# Nanobody mutations at the interface with a bacterial nucleotidyltransferase

The target is a bacterial nucleotidyltransferase. The site is a largely helical surface that mixes basic and nonpolar side chains and extends into neighboring loops. The binder is a 118-residue nanobody, numbered sequentially rather than by an antibody scheme. All structures and binding changes here are computational predictions, not experimental observations.

Target sequence: MREQFRADLKRLTALEMVHKYIVNSFCYAITVDQHHQLKECISRKFEVPYNDVVIVGSAKLGFSIKPEKRYMEFNDNSDIDVAIVSSELFRRVWEDAYKFRQSRADWPKCDAFFRYLGFGWIRPDMLPPREFEFTRTWWDFFRKITASGQFGPYRIRGGLYYSWFFLEQYQMICIDQCKKEELAVEDLSNKSSA

Starting nanobody: QVQLQESGGGLVQAGGSLRLSCAGSGRISSDYWVAWFRQAPGKEREFVSSIGWSSGTTVYRDSVKGRFTIARDNAANAVYLQMNSLKPEDTAVYYCAAISIEIDEEYWGQGTQVTVSS

Folding the sequences together gives this model.
Amino acid sequence: MREQFRADLKRLTALEMVHKYIVNSFCYAITVDQHHQLKECISRKFEVPYNDVVIVGSAKLGFSIKPEKRYMEFNDNSDIDVAIVSSELFRRVWEDAYKFRQSRADWPKCDAFFRYLGFGWIRPDMLPPREFEFTRTWWDFFRKITASGQFGPYRIRGGLYYSWFFLEQYQMICIDQCKKEELAVEDLSNKSSA
Amino acid sequence: QVQLQESGGGLVQAGGSLRLSCAGSGRISSDYWVAWFRQAPGKEREFVSSIGWSSGTTVYRDSVKGRFTIARDNAANAVYLQMNSLKPEDTAVYYCAAISIEIDEEYWGQGTQVTVSS
């Protein structure tokens, strides 16, 4: 898959790459039954449609496309990153985060949280810990699903997106970085052959 | 409410075997998964193996596949981890956990020490 992925970076648009490799039914890290069960339990817990829950990242592909880990293989120490698409949940967290900010309580990642919010992405590592009901519910759920061992040795982490547009935009950013890296390698090869 | 008690740990030479038991008091319902974790000194806790209480479906960490076998006994309200071909790297405190995502429940044992000498 890695070789095909790298070949397709030269042929396909970033959006076509996201559709072919990210938003499909395949998942490298876990079996079909585990994949189905993971999406079902998340869908039931957060009352979101089953098809609005998608595994992304190295768990999906079998390797990372993040800049500092690019093409590193998925293994027992890797995470399963799950993207949840829900404008309703997104709105509720936004309102709670706004109220929490108005309380003037310490929130070290507040500015970063609101910056990513503007990109339609709520990152769980930027939420204030245990400061309102949703945050407790979110962290407790993902910690318990990880601790169950039902889906392997992996830590399971969730991210929340306002819409499919925003989820796809973030996946395209990672793809575009991979495309830029491939072009830089080709440029160095061309210079050395000249 | 479920209480879990691990037993069967001890000192063993490399290549040897141990059988860990996780005995539950209180009913483990059909939607629970029972998992073994281990923690070596100075390291983070890591998953070893798990079994679905009703289904009997098993999951293993890659480093223990073929050496460890998890099994359940519903009548005895217990889960077992048969550990064969033990290595010094398997030295850790072993914990069992019973978790139900559906009813949002999580129980942990106190742990049992496994020491594998070379």

In the starting complex, the binder's CDR3 lies against target Arg44 and the helical stretch from Phe141 to Ser148. CDR1, CDR2 and the framework meet the target loop from Gly149 to Pro153, and the framework also reaches target Ala147 and Asp76. Each trial mutates the binder and is compared with the baseline, the best design at that point.

## CDR2 and CDR3 along the helix and its adjoining loop

Trial 1 makes S50Y + D104Q + E105Q. Binder Ser50 hydrogen-bonds to the backbone of target Gly149, binder Asp104 forms a salt bridge and a backbone hydrogen bond with target Lys144, and binder Glu105 has no stable partner. What the mutations produce is far weaker predicted binding. The variant cannot be placed reliably on the target. Tyrosine may be too large to sit against the loop, and two negative charges are also lost near a basic surface.

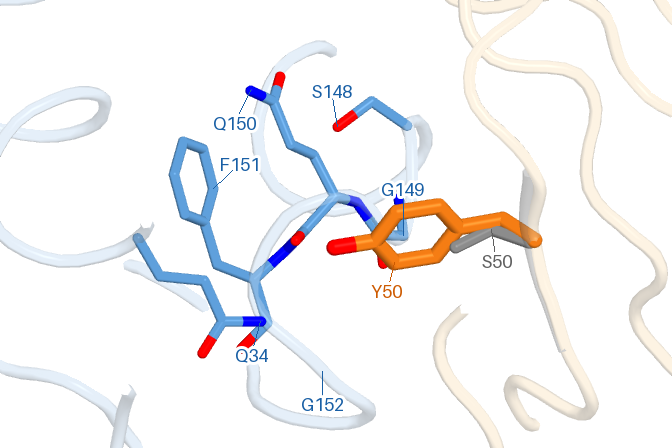
S50Y near target Ser148, Gly149 and Gln150, with the variant laid onto the earlier pose, the old side chain gray, the new one orange and target residues blue. Each close-up shows one of several predicted models, with close polar atoms joined by dashes; the text follows the consensus of the predictions, so the two can differ.

Trial 2 combines S50Y + V59Q + I99N. Besides Ser50, it replaces binder Val59, which grazes target Gln34 and the Gly149 loop, and binder Ile99, which rests on target Lys144, Ala147 and Ser148. Adding these mutations should make binding far weaker. No dependable pose emerges. S50Y is common to both trials so far, although a polar asparagine at 99 could also spoil nonpolar packing against the helix.

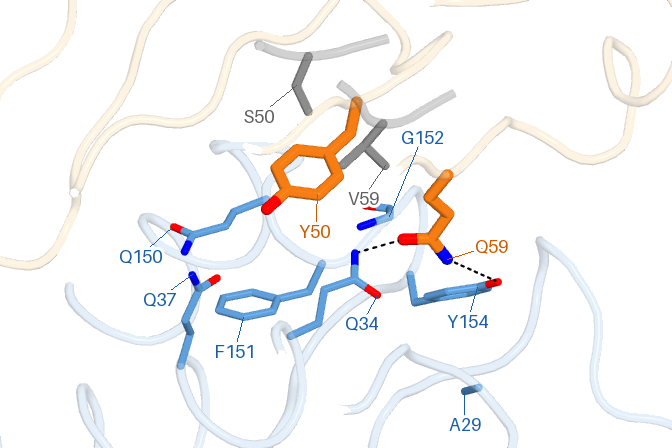
V59Q + S50Y with target Gln34, Gln37, Gln150 and Gly152.

Trial 3 introduces E102D + I103E + D104E. Binder Glu102 pairs with target Arg44, binder Ile103 makes no lasting contact, and binder Asp104 holds target Lys144. It seems that this set, placed in the baseline, is favorable to predicted binding, and all three mutations are carried forward. Binder Asp102 keeps the salt bridge, while the longer Glu104 switches to target Lys45. Binder Ile101 also gains contact with target Ser148. Binder Glu103 finds no steady partner, but its charge may complement the basic surroundings.

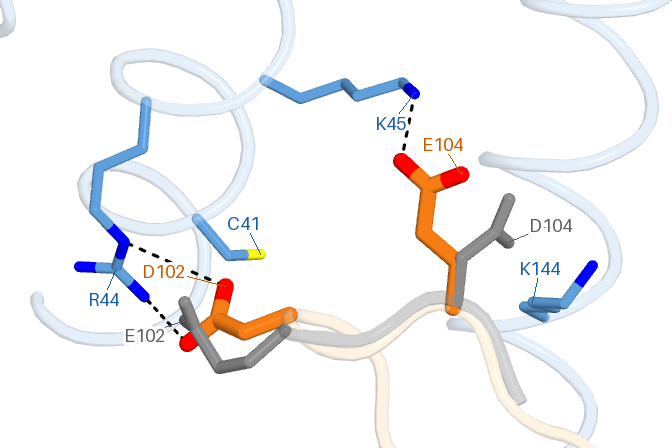
D104E + E102D with target Cys41, Arg44, Lys45 and Lys144.

## CDR1 and CDR3 against the helical face

Trial 4 pairs A35L + D102H. Binder Ala35 lightly brushes target Ala147 and Ser148, and binder Asp102 bridges to target Arg44. In the model, the pair appears to impair binding severely. The binding geometry becomes uncertain. Leucine may crowd the end of the helix, and histidine lacks the negative charge that suits an arginine.

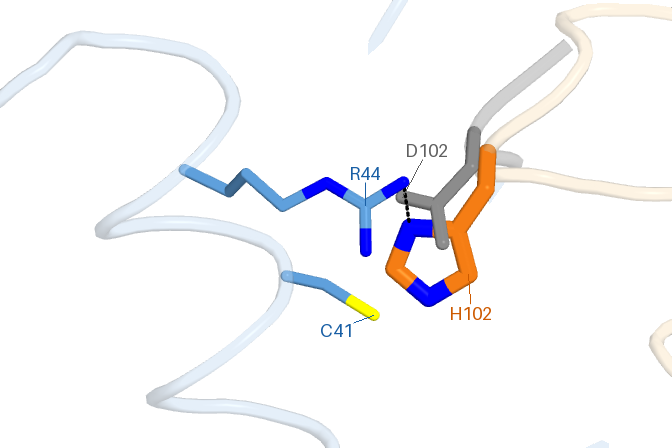
D102H beside target Cys41 and Arg44.

Trial 5 tests A35N + I101Y, changing the same alanine along with binder Ile101, which nestles among target Cys41, Phe141, Ile145 and Ser148. If these mutations are made, predicted binding falls sharply. The model settles on no clear arrangement. A rigid, hydroxyl-bearing ring may fit this mostly nonpolar patch poorly, or position 35 may have little room for anything larger than alanine.

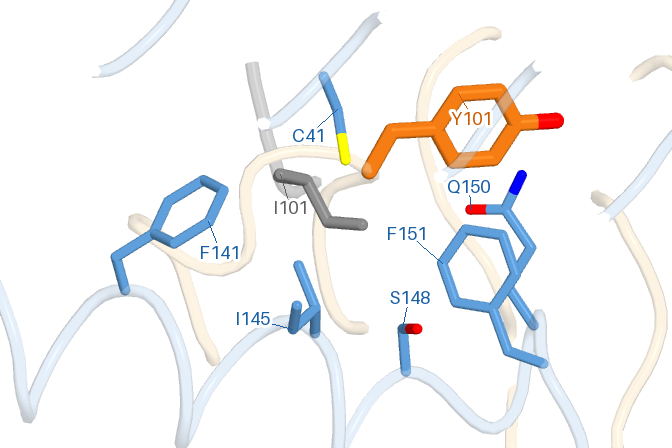
I101Y, laid onto the earlier pose, with target Cys41, Phe141, Ile145 and Ser148.

Trial 6 makes I99R + E105I. Binder Ile99 lies across target Lys144, Ala147 and Ser148, whereas binder Glu105 only skims that lysine. The result is much weaker computed binding, without a trustworthy pose. Adding a positive charge and removing a negative one beside target Lys144 is plausibly unfavorable, as is giving up the compact isoleucine.

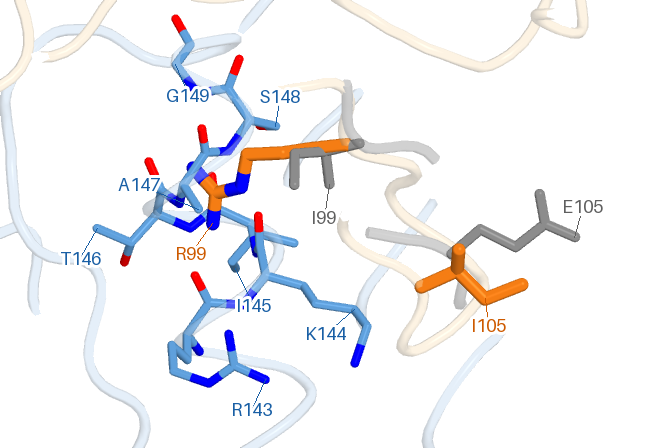
I99R + E105I, laid onto the earlier pose, with target Arg143, Lys144, Ala147 and Ser148.

## The loop margin and the basic side chains

Trial 7 examines V59N + E106W. Binder Val59 sits at the margin of the target loop, while binder Glu106 forms a salt bridge with target Arg143 and leans on target Lys144. Adding the pair should weaken binding greatly. Binder Asn59 hydrogen-bonds to target Gln34 and the Gly149 backbone, and binder Trp106 touches target Ala147. However, the salt bridges to target Arg143 and Lys45 both disappear, which probably outweighs the new contacts.

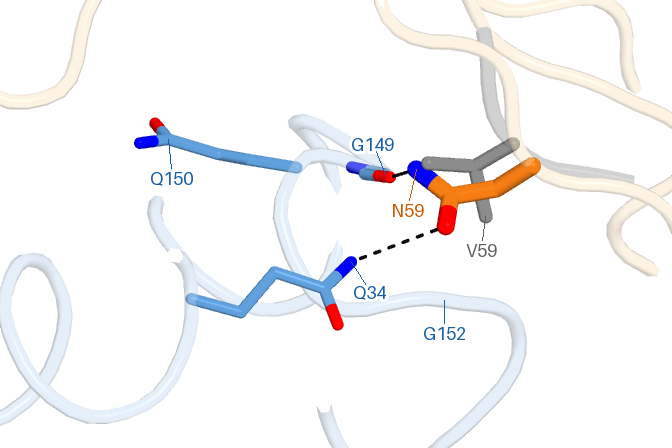
V59N with target Gln34, Gly149, Gln150 and Gly152.

Trial 8 introduces W33Q + E104M. Binder Trp33 rests against target Gln150, and binder Glu104 pairs with target Lys45. Placed in the baseline, these mutations seem unfavorable to predicted binding. Binder Gln33 contacts target Ser148 and Gln150, and binder Met104 lies along target Asp140, Phe141 and Lys144. This packing may not repay the loss of the broad tryptophan ring and the salt bridge.

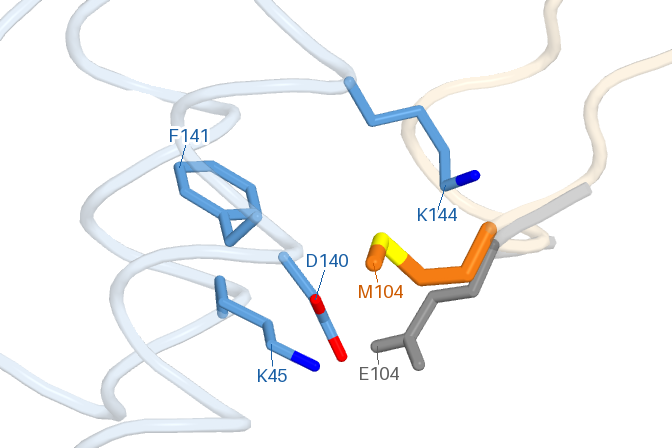
E104M with target Lys45, Asp140, Phe141 and Lys144.

Trial 9 makes V59S + E106D, again replacing the valine at the loop margin and the glutamate paired with target Arg143. The combination appears to impair modelled binding. Binder Ser59 hydrogen-bonds to the target Gly149 backbone, binder Asp106 bridges to both target Arg143 and Lys144, and further hydrogen bonds form elsewhere. Yet binder Phe47, Ser50 and Ile101 lose their packing against target Gly152, Gly149 and Ser148, respectively. The extra polar contacts may come at the expense of a close fit.

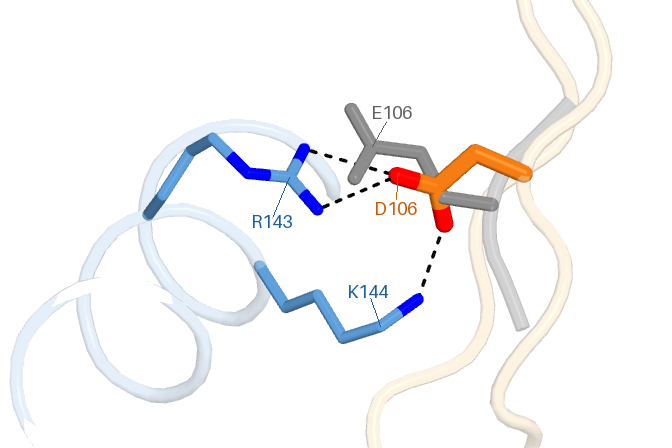
E106D beside target Arg143 and Lys144.

## CDR3 across the target helices

Trial 10 combines I99W + D102N + E106M. Binder Ile99 covers the helix around target Ala147, and the two acids pair with target Arg44 and Arg143. If all three are replaced, binding is expected to drop steeply. No well-defined complex results. Neutral side chains cannot preserve either salt bridge, and tryptophan may overfill the space at 99.

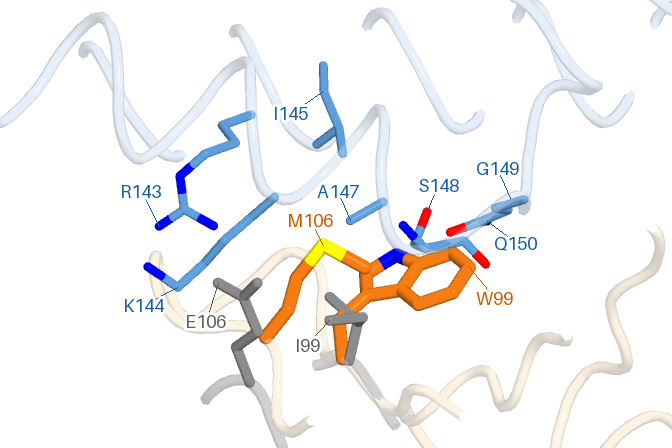
I99W + E106M, laid onto the earlier pose, with target Arg143, Lys144, Ala147 and Ser148.

Trial 11 tests D102Y + E104Y, replacing the binder's salt-bridge partners for target Arg44 and Lys45. What this produces is far weaker predicted binding. Binder Tyr102 lies against target Cys41 and Arg44, and binder Tyr104 against target Phe141 and Lys144. Ring packing apparently cannot compensate for removing both charge pairs at once.

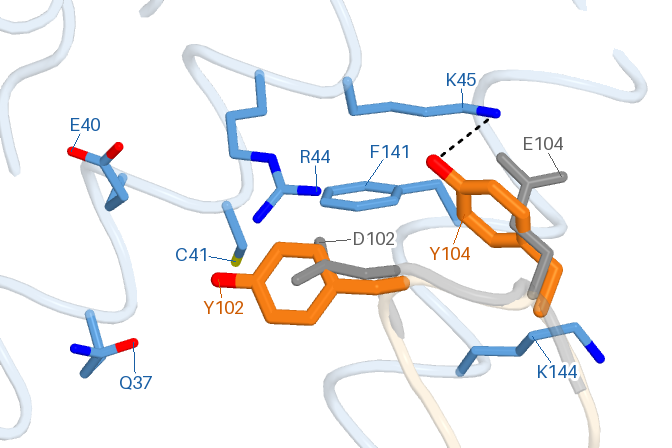
E104Y + D102Y with target Cys41, Arg44, Lys45, Phe141 and Lys144.

Trial 12 makes I99R + I101P + E104Y. The two binder isoleucines cover the target helix between Phe141 and Ser148, and binder Glu104 engages target Lys45. Adding this set should make binding much weaker. The model gives no reliable placement. Arginine again brings positive charge toward target Lys144, while proline may distort CDR3, so the result says little about the tyrosine.

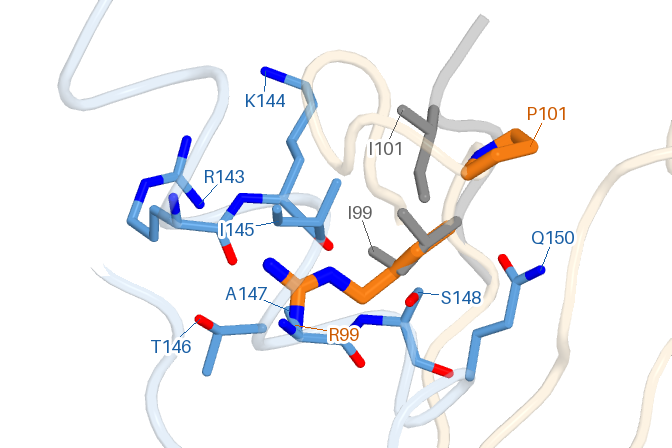
I101P + I99R, laid onto the earlier pose, with target Lys144, Ile145, Ala147 and Ser148.

Trial 13 pairs I101M + E104Y. Binder Ile101 contacts target Cys41, Phe141, Ile145 and Ser148, and binder Glu104 bridges to target Lys45. It seems that the pair, placed in the baseline, is favorable to computed binding, and both mutations are carried forward.

Binder Met101 keeps target Cys41, Phe141 and Ile145 and exchanges Ser148 for Lys144. Binder Tyr104 fits against target Lys45, Phe141 and Lys144 and hydrogen-bonds to the Phe141 backbone. Flexible methionine may adapt well to the nonpolar patch, while tyrosine can cover the hydrocarbon stems of the lysines. E104Y also occurs in trials 11 and 12, so any benefit probably depends on its neighbors, here binder Ile99, Met101 and Asp102.

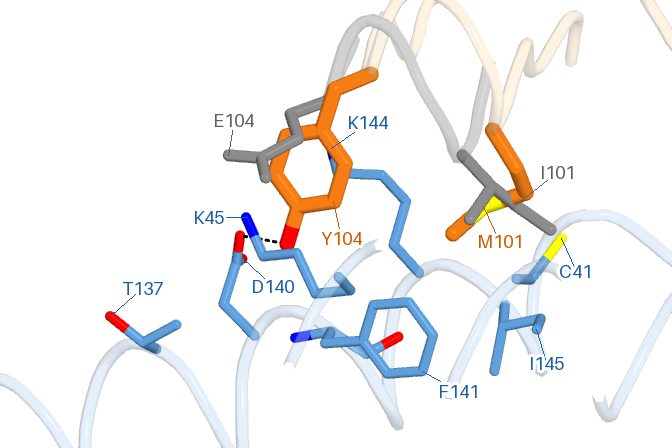
I101M + E104Y with target Cys41, Lys45, Phe141, Lys144 and Ile145.

## CDR3 and the flanking positions in CDR2 and CDR1

Trial 14 introduces V59F + Y104Q. Binder Val59 makes only glancing contact with the target loop, while binder Tyr104 sits among target Lys45, Phe141 and Lys144. The mutations appear to impair predicted binding severely and leave the pose unresolved. Glutamine lacks the ring's broad surface, and phenylalanine may be too bulky beside the loop.

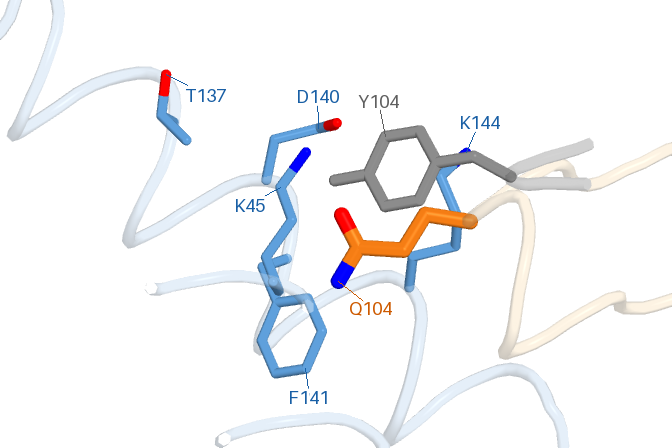
Y104Q, laid onto the earlier pose, with target Lys45, Phe141 and Lys144.

Trial 15 makes V59I + Y104H + E106Q. It alters the same two residues and binder Glu106, which in this baseline bridges to both target Arg143 and Lys144. If these mutations are made, modelled binding goes down sharply. No convincing pose is found. The smaller, more polar ring at 104 and the missing charge at 106 are plausible causes, though a cost at 59 cannot be excluded.

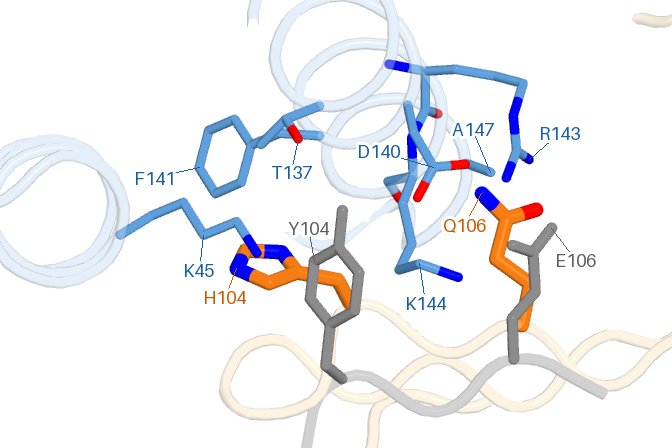
Y104H + E106Q, laid onto the earlier pose, with target Lys45, Phe141, Arg143 and Lys144.

Trial 16 tests T57S + M101P. Binder Thr57 has no persistent contact, whereas binder Met101 touches target Cys41, Phe141, Lys144 and Ile145. What the pair produces is far weaker predicted binding, with no secure placement on the target. Proline is the likelier cause, since it shortens the side chain and constrains the backbone, but it is not tested alone.

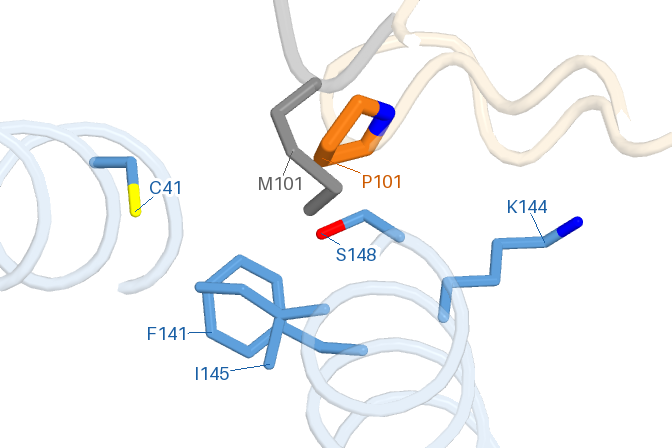
M101P with target Cys41, Phe141, Lys144 and Ile145.

Trial 17 combines W33I + E106H. Binder Trp33 lies on target Gln150, and binder Glu106 pairs with target Arg143 and Lys144. Adding these mutations should make binding far weaker. The nanobody adopts a different pose, in which binder Ile33 meets target Ala184 and Leu188 and binder His106 has no stable partner. The shift suggests that one or both original residues help hold the binder at its site.

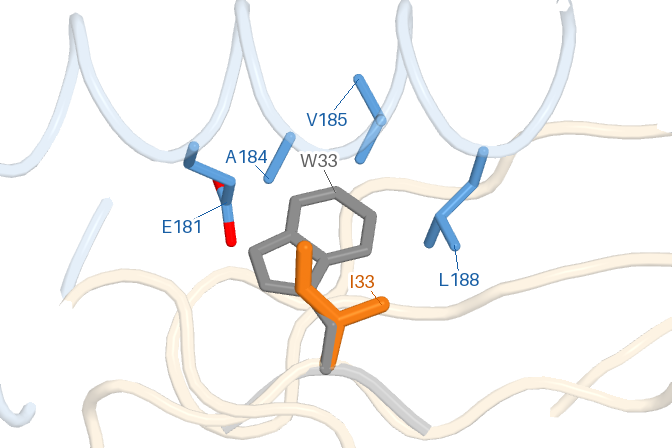
W33I, with the old binder laid onto the new pose, near target Glu181, Ala184, Val185 and Leu188.

## The interface as a whole

The best design is that of trial 13. It differs from the start by I101M + E102D + I103E + D104Y and is predicted to bind far better, with a confidently modelled interface.

Final nanobody: QVQLQESGGGLVQAGGSLRLSCAGSGRISSDYWVAWFRQAPGKEREFVSSIGWSSGTTVYRDSVKGRFTIARDNAANAVYLQMNSLKPEDTAVYYCAAISMDEYEEYWGQGTQVTVSS

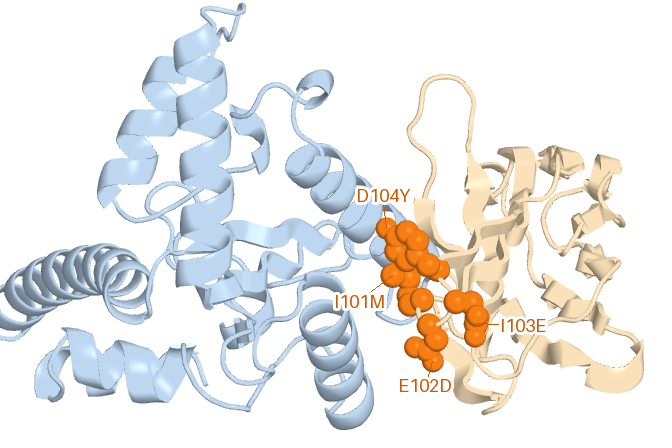
The whole final complex, with the target pale blue, the binder pale orange and the side chains that differ from the start as orange spheres.

Every trial changes several residues, so preferences at single positions remain inferences. The predictions favor a CDR3 that combines nonpolar packing with acidic partners for the target's basic residues. Binder Ile99 and a flexible, nonpolar Met101 cover the helical face. Binder Asp102 pairs with target Arg44, and binder Glu106 with target Arg143 and Lys144. Position 104 accommodates an acid, but alongside Met101 the favored residue is tyrosine, which offers both packing and a hydrogen bond to the target backbone.

Outside CDR3, the favored design keeps a small hydrogen-bonding Ser50 against target Gly149. Its aromatic Trp33, Phe37 and Phe47 cover the target surface from Ala147 to Pro153. The framework adds polar contacts, from binder Glu44 to target Arg155 and from binder Arg61 and Asp62 to the target loop at Asp76 and Asn77.

The predictions disfavor combinations that remove the charge at binder position 102 or 106, replace Ile99 or Trp33, put proline or tyrosine at 101, or enlarge 35 or 50. Extra hydrogen bonds from position 59 bring no net predicted gain when salt bridges or close packing are lost elsewhere.